Student: The target is a MaoC-like domain-containing protein from Bacillales: MSQRILVTTEAIHQYADASKDMAPIHLIEDAAIKAGYKRPVAHGMYIMGLAQSLYLQEHPSHWISTFQMKFHKPLFVDTVAIFNFEYSYGSIQVTVTEDCGEVVASGTFDVIEVTL

The starting binder is this nanobody: EVQLVESGGGVVQPGGSLRLSCAASGFTFDVSFMYWYRQAAGIERELIASIFFNFPPRYVKSVKGRFTISRDNSENTMYLQMNSLRAEDTGLYYCAKVEDFFDGGDFLLRFNKLYWGQGTLVTVSS

In silico complex, binder last:
């Protein structure tokens, strides 16, 4: 299962305001460049929340009971992220790639099926 | 320090309504993964609803359409509006917050444990 999402400057500013994580590397181009990034970078927790939301929208009877994600590379703001979900060995594997094909994050989560 | 305090439980007849509150402190409320759980006698706690940031809230099938999770960020309070209550909704209701651990430098984020409130009792009986 694969989903393409544009991670916008507006979404990141909304998240920064809500989370109080206003670190300039997420919000200000010059600060990101000074820190060694090409452009501002998305918050890791926002990407985790987005992954969870996208998976659950397509699986209404599932619930995530555990979640873990490792970030290999920054995901730049105003970049299309591709979320890929695969079942493997009793868990769900999530892979986040940039539109150019580079893997920026990978993770696992366990699901429970919640039916009546 | 994370603190969660539930209130609003009570005794209600089938078909009735209750609103539970979870007063929260010690963390950034509106971007935390938060849950309502419930526990009937002799049964494991079950997850019933969740809320995170501006993403759509989630509900288990047995309560969907009857229960509504919401939050008031100005009061640092999460709510569970419970309508059309049934006898099987009887139990101890807990709010919970995921302990999110971030080691910096974007290496690893994982859930380690849940912080729990003390619970508030809901009894649905005729």
């Amino acid at each position: 299962m694969s989903q393409r999402i544009l991670v916008t400057t507006e979404a990141i500013h909304q998240y920064a305001d809500a989370s109080k994580d206003m670190a300039p590397i997420h919000l200000i181009e010059d600060a990101a460049i000074k820190a060694g990034y090409k452009r501002p970078v998305a918050h890791g927790m926002y990407i985790m929340g987005l992954a969870q939301s996208l998976y659950l929208q397509e699986h209404p009877s599932h619930w995530i009971s555990t979640f873990q994600m490792k970030f290999h590379k920054p995901l730049f703001v105003d970049t299309v992220a591709i979320f890929n979900f695969e079942y493997s060995y009793g868990s769900i594997q999530v892979t986040v790639t940039e539109d150019c094909g580079e893997v920026v994050a990978s993770g696992t989560f366990d699901v429970i099926e919640v039916t009546l | 320090e994370v603190q969660l305090v539930e209130s609003g439980g009570g005794v209600v007849q089938p078909g009735g309504s209750l609103r539970l509150s979870c007063a929260a402190s010690g963390f950034t409320f509106d971007v935390s993964f938060m849950y309502w759980y419930r526990q009937a006698a002799g049964i494991e706690r079950e997850l019933i609803a969740s809320i995170f940031f501006n993403f759509p809230p989630r509900y288990v099938k047995s309560v969907k359409g009857r229960f509504t999770i919401s939050r008031d960020n100005s009061e640092n309070t999460m709510y569970l509006q419970m309508n059309s209550l049934r006898a099987e909704d009887t139990g101890l209701y807990y709010c919970a917050k995921v302990e999110d651990f971030f080691d910096g430098g974007d290496f690893l984020l994982r859930f380690n444990k849940l912080y729990w409130g003390q619970g508030t009792l809901v009894t649905v009986s005729s």

How does it sit on the target?

Tutor: It has no reliably predicted position. Every structure and binding outcome here comes from computation, and none from measurement. Residues are numbered sequentially along each chain, not by an antibody scheme. The best design so far is our template.

Student: The first candidate changes CDR1 and CDR3, where the old residues have no dependable contacts to describe. Is binding lost with D30G and F107Y?

Tutor: No, it's predicted to improve, and this becomes the template. Binder Gly30 grazes target Ala18, while binder Tyr107 rests against target Met45 and Met48 and forms a backbone-to-backbone hydrogen bond with Met69. Removing a charge near the target's helix may help, but neither mutation can be credited alone.

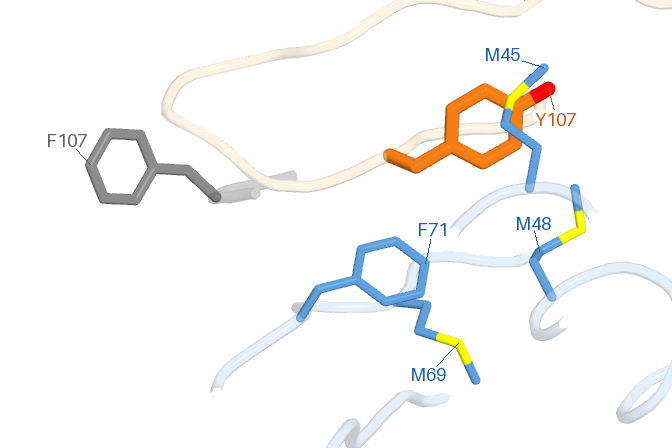
F107Y by target Met45, Met48 and Met69, with the old binder overlaid on the new pose, the old side chain gray, the new one orange and target residues blue. The close-ups each come from a single predicted structure, whose polar contacts are dashed; some don't hold up in repeat predictions, and the text doesn't count them.

Student: In CDR2, Phe55 lies against target Tyr46, Gly49, Leu50 and Ser53. Does F55H make this a weaker binder?

Tutor: Yes, much weaker in the prediction, with no trustworthy pose. This largely nonpolar helix face probably suits a phenyl ring better than histidine's smaller, polar one.

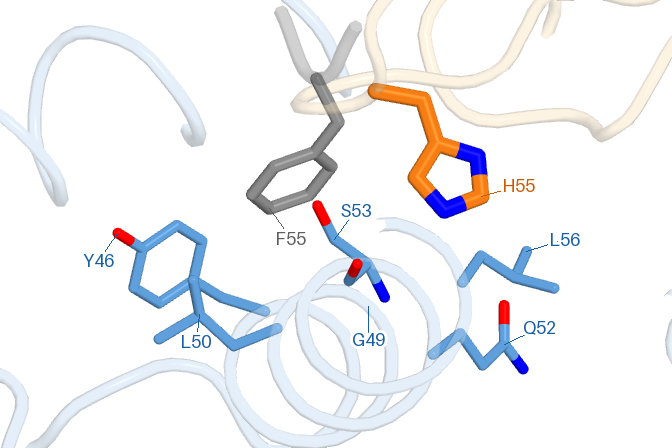
F55H beside target Tyr46, Gly49, Leu50 and Ser53.

Student: Binder Phe53 nestles among target Gln14, Tyr15, Ala18 and Tyr46. Would F53R leave it binding any differently from the template?

Tutor: Yes, far more weakly, as modelled, and its placement becomes uncertain. Arginine likely brings a charge that is costly to bury between these helices.

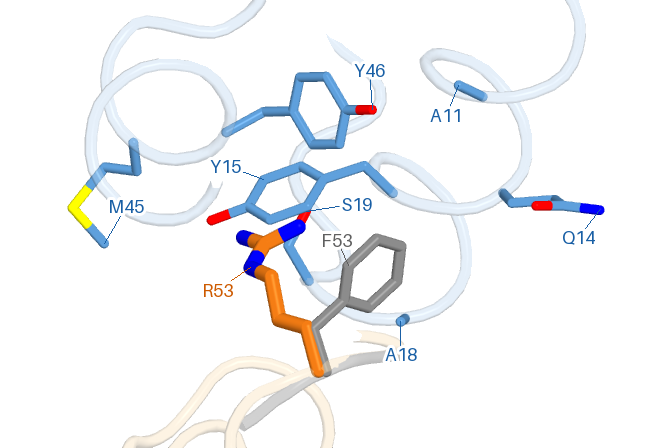
F53R overlaid on the template's pose, near target Gln14, Tyr15, Ala18 and Tyr46.

Student: Another candidate changes that same Phe53 along with binder Phe111, which touches target Ile64 and Ser65. Is binding lost with F53I and F111L?

Tutor: Yes, predicted binding declines sharply, leaving no clear pose. Both replacements are hydrophobic, so ring size and flatness may matter, though either mutation could be responsible.

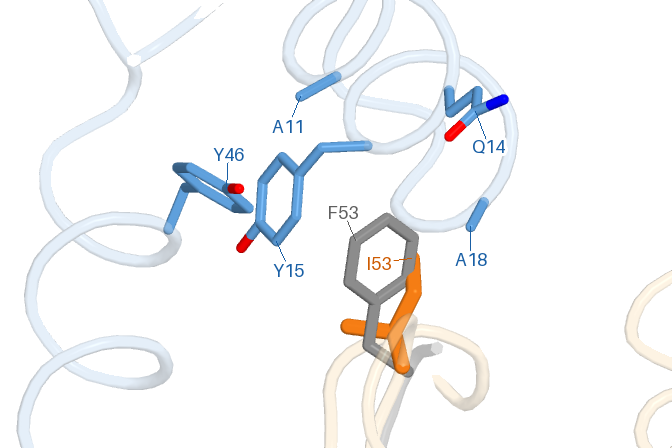
F53I among target Gln14, Tyr15, Ala18 and Tyr46.

Student: Binder Arg58 leans on target Leu56 and Trp63 and hydrogen-bonds to the backbone of His59, Pro60 and His62. Binder Tyr107 covers target Met45 and Met48. Do R58E and Y107V make a weaker binder?

Tutor: Yes, it's expected to be much weaker, and it can't be placed reliably. Glutamate cannot donate arginine's hydrogen bonds to backbone carbonyls, a plausible cause, although this pair doesn't separate the two effects.

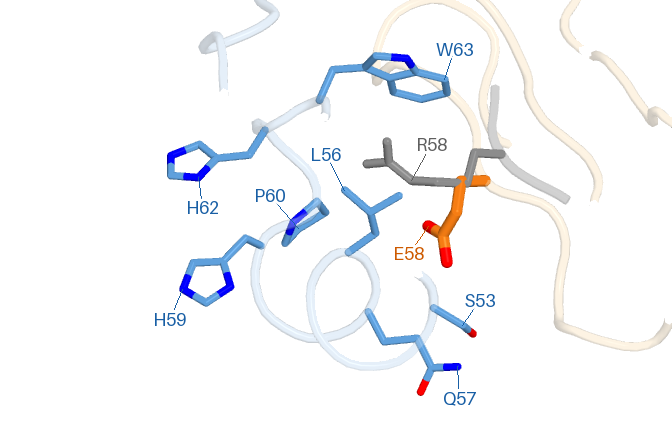
R58E near target Leu56, His59, Pro60, His62 and Trp63.

Student: In CDR3, Asp106 touches target Lys70, and Leu108 touches target Gln68. Would D106R with L108Y bind any differently?

Tutor: No, essentially no differently in the prediction, so the template stays. Each new residue keeps the same partner, and binder Tyr35 now meets target Trp63. Tolerance of a charge reversal suggests that attraction to the lysine contributes little.

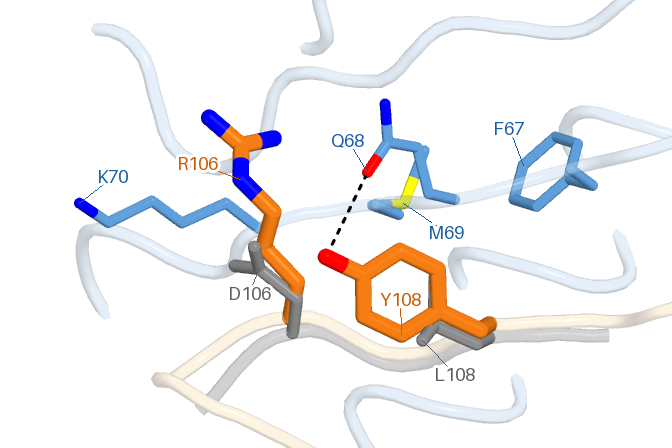
D106R and L108Y alongside target Gln68 and Lys70.

Student: Binder Asn54 only brushes target Gln14. Is binding lost with N54R?

Tutor: Yes, computed binding declines. The arginine makes fuller contact with Gln14, and binder Tyr35 reaches target Trp63, so the contacts don't explain the loss.

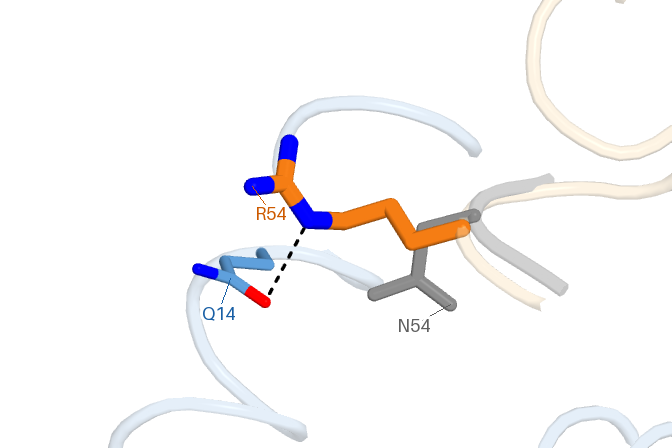
N54R next to target Gln14.

Student: In CDR1, Val31 sits against target Tyr15, Ala18 and Ser19. Does V31I make a weaker binder?

Tutor: Yes, weaker as modelled. Isoleucine keeps those partners, and binder Tyr35 again meets target Trp63. Perhaps the extra carbon crowds a snug site, though the contacts don't show it.

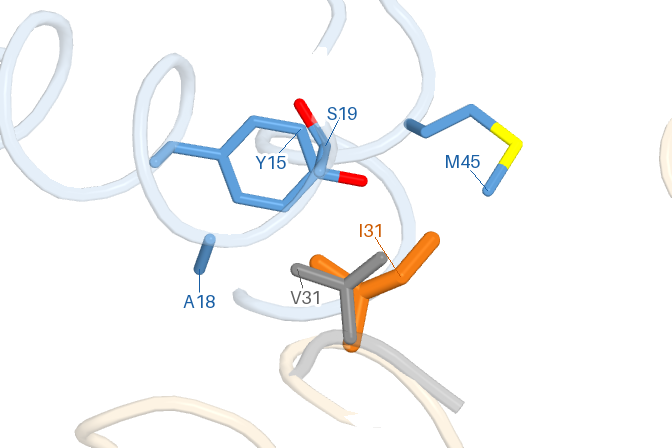
V31I beside target Tyr15, Ala18 and Ser19.

Student: Binder Arg58 holds the target loop around Pro60. Binder Leu109 touches target Met48 and Phe67, pairing backbones with the latter. Would R58D with L109E change binding?

Tutor: Yes, it's predicted to be far weaker, with no settled pose. One carboxylate would face backbone carbonyls and the other a greasy patch, so either could plausibly do harm.

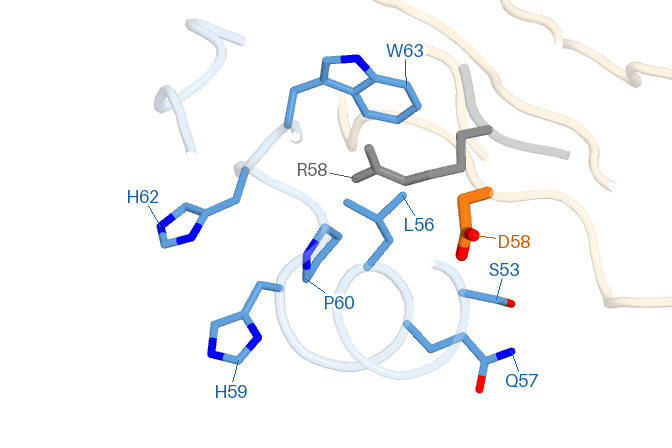
R58D near target His59, Pro60, His62 and Trp63.

Student: Binder Phe53 and Phe55 both lie on target helices and share target Tyr46. Is binding lost with F53W and F55N?

Tutor: Yes, modelled binding falls steeply, and the pose is no longer dependable. Tryptophan may be too bulky, or asparagine too small and polar, or both.

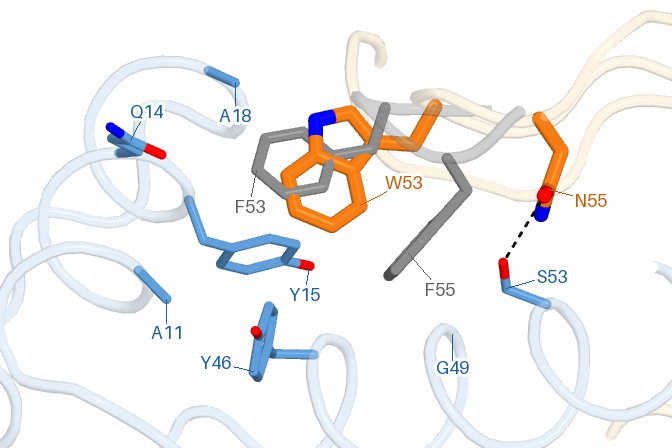
F53W and F55N by target Tyr15, Ala18, Tyr46, Gly49 and Ser53.

Student: Take binder Arg58 alone, with its hold on the target's loop backbone and Trp63. Does R58Q make a weaker binder?

Tutor: Yes, weaker by prediction, and its position is uncertain. Glutamine can donate hydrogen bonds, but probably lacks the reach and positive charge that let arginine engage this loop.

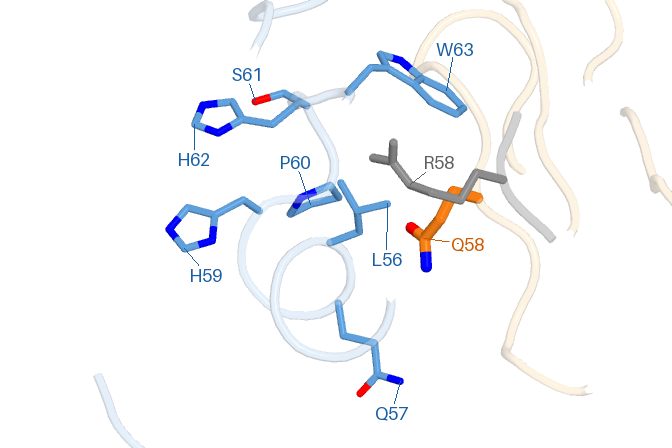
R58Q beside target Leu56, His59, Pro60, His62 and Trp63.

Student: Binder Phe33 touches target Gln52, while Phe101 in CDR3 has no consistent partner. Would F33W with F101P bind any differently?

Tutor: Yes, more strongly as computed, and both mutations enter the template. Binder Trp33 spreads over target Met45, Gly49 and Gln52, hydrogen-bonding to the last, and binder Pro101 meets target Met45. Binder Tyr107 gains target Phe71, while binder Leu109 stops packing against target Phe67. The indole offers more surface and a donor, and proline may stiffen the loop, but their shares are unknown.

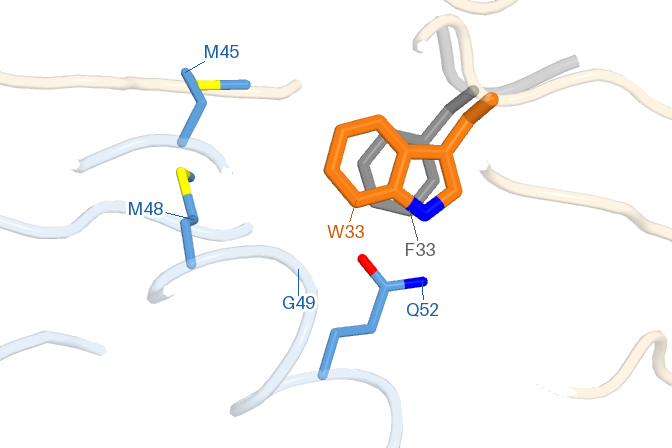
F33W near target Met45, Met48, Gly49 and Gln52.

Student: Binder Asp106 still rests on target Lys70. Is binding lost with D106N?

Tutor: No, predicted binding improves, and the mutation is kept. The asparagine only skims target Met69 and Lys70, so contacts don't account for the gain. A negative charge again seems unnecessary here.

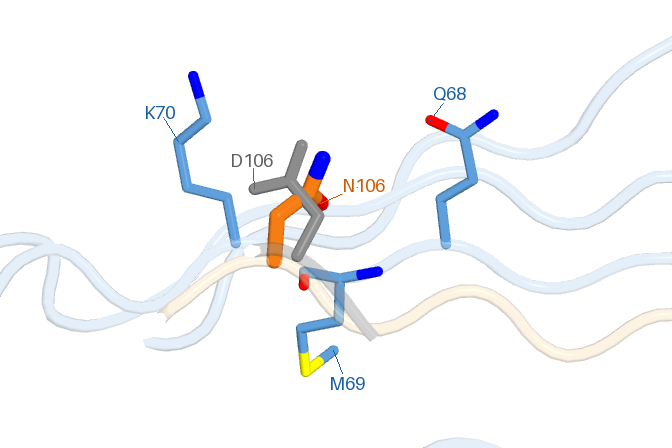
D106N alongside target Gln68, Met69 and Lys70.

Student: Binder Tyr107 now contacts target Met45, Met48 and Phe71, with its backbone bonded to that of Met69. Does Y107V alone make a weaker binder?

Tutor: No, a stronger one in the prediction, and it becomes the template. Valine keeps all those contacts, and its branched shape may suit pairing with a strand. Elsewhere, binder Trp33 trades target Met45 for Leu56, binder Asn54 hydrogen-bonds to target Gln14, binder Pro56 meets target Gln57, and binder Phe55 leaves target Tyr46 and Gly49. This points to R58E as the trouble in the earlier pair, though the template has since changed.

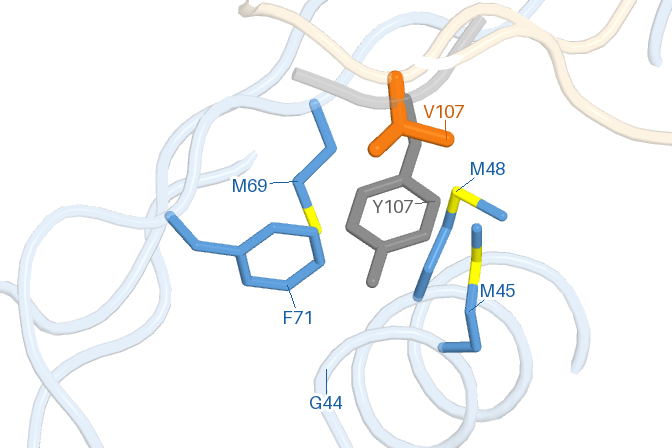
Y107V by target Met45, Met48, Met69 and Phe71.

Student: Binder Phe55 now lies on target Leu50 and Ser53, and binder Arg58 retains the target loop, Leu56 and Trp63. Would F55S with R58M bind any differently?

Tutor: Yes, much more weakly as modelled, without a credible pose. Serine gives up the ring and methionine the side-chain hydrogen bonds, and either loss could explain it.

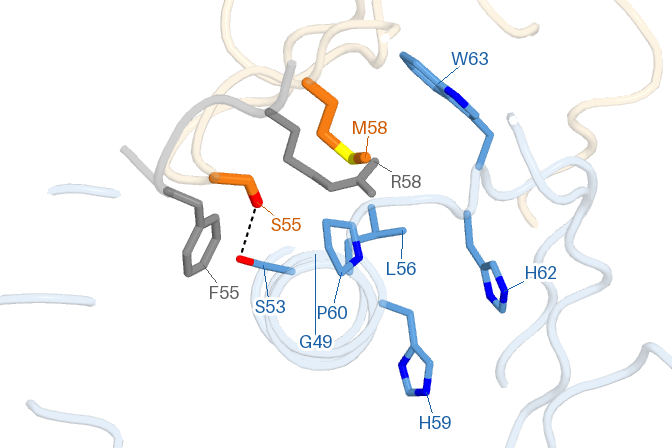
F55S and R58M near target Ser53, Leu56, His59, Pro60, His62 and Trp63.

Student: Which design comes out best overall?

Tutor: The one carrying D30G, F33W, F101P, D106N and F107V relative to the start: EVQLVESGGGVVQPGGSLRLSCAASGFTFGVSWMYWYRQAAGIERELIASIFFNFPPRYVKSVKGRFTISRDNSENTMYLQMNSLRAEDTGLYYCAKVEDPFDGGNVLLRFNKLYWGQGTLVTVSS

It is predicted to bind far better than the starting design, with a confidently modelled interface.

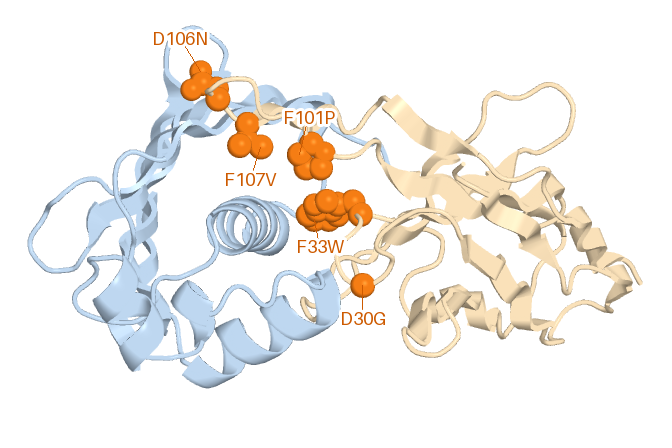
The final complex, with the target pale blue, the binder pale orange and side chains that differ from the start as orange spheres.

Student: So what does this target want from a binder?

Tutor: On its helices, the predictions favor closely fitted hydrophobic side chains: binder Val31, Phe53 and Phe55. They also favor binder Trp33 and Pro101 as a pair, the first bonding to target Gln52 and the second covering target Met45 and Met48. For the target's loop backbone and Trp63, they favor the long, positive donor Arg58.

Along the target's strand, binder Val107, Leu109 and Phe111 make backbone hydrogen bonds to target Met69, Phe67 and Ser65, respectively. There the predictions prefer compact valine to tyrosine at binder position 107, and neutral asparagine to aspartate at 106. They argue against enlarging binder Val31 to isoleucine, putting arginine at 54, replacing Arg58, or giving up the rings at 53 and 55 for polar or charged side chains.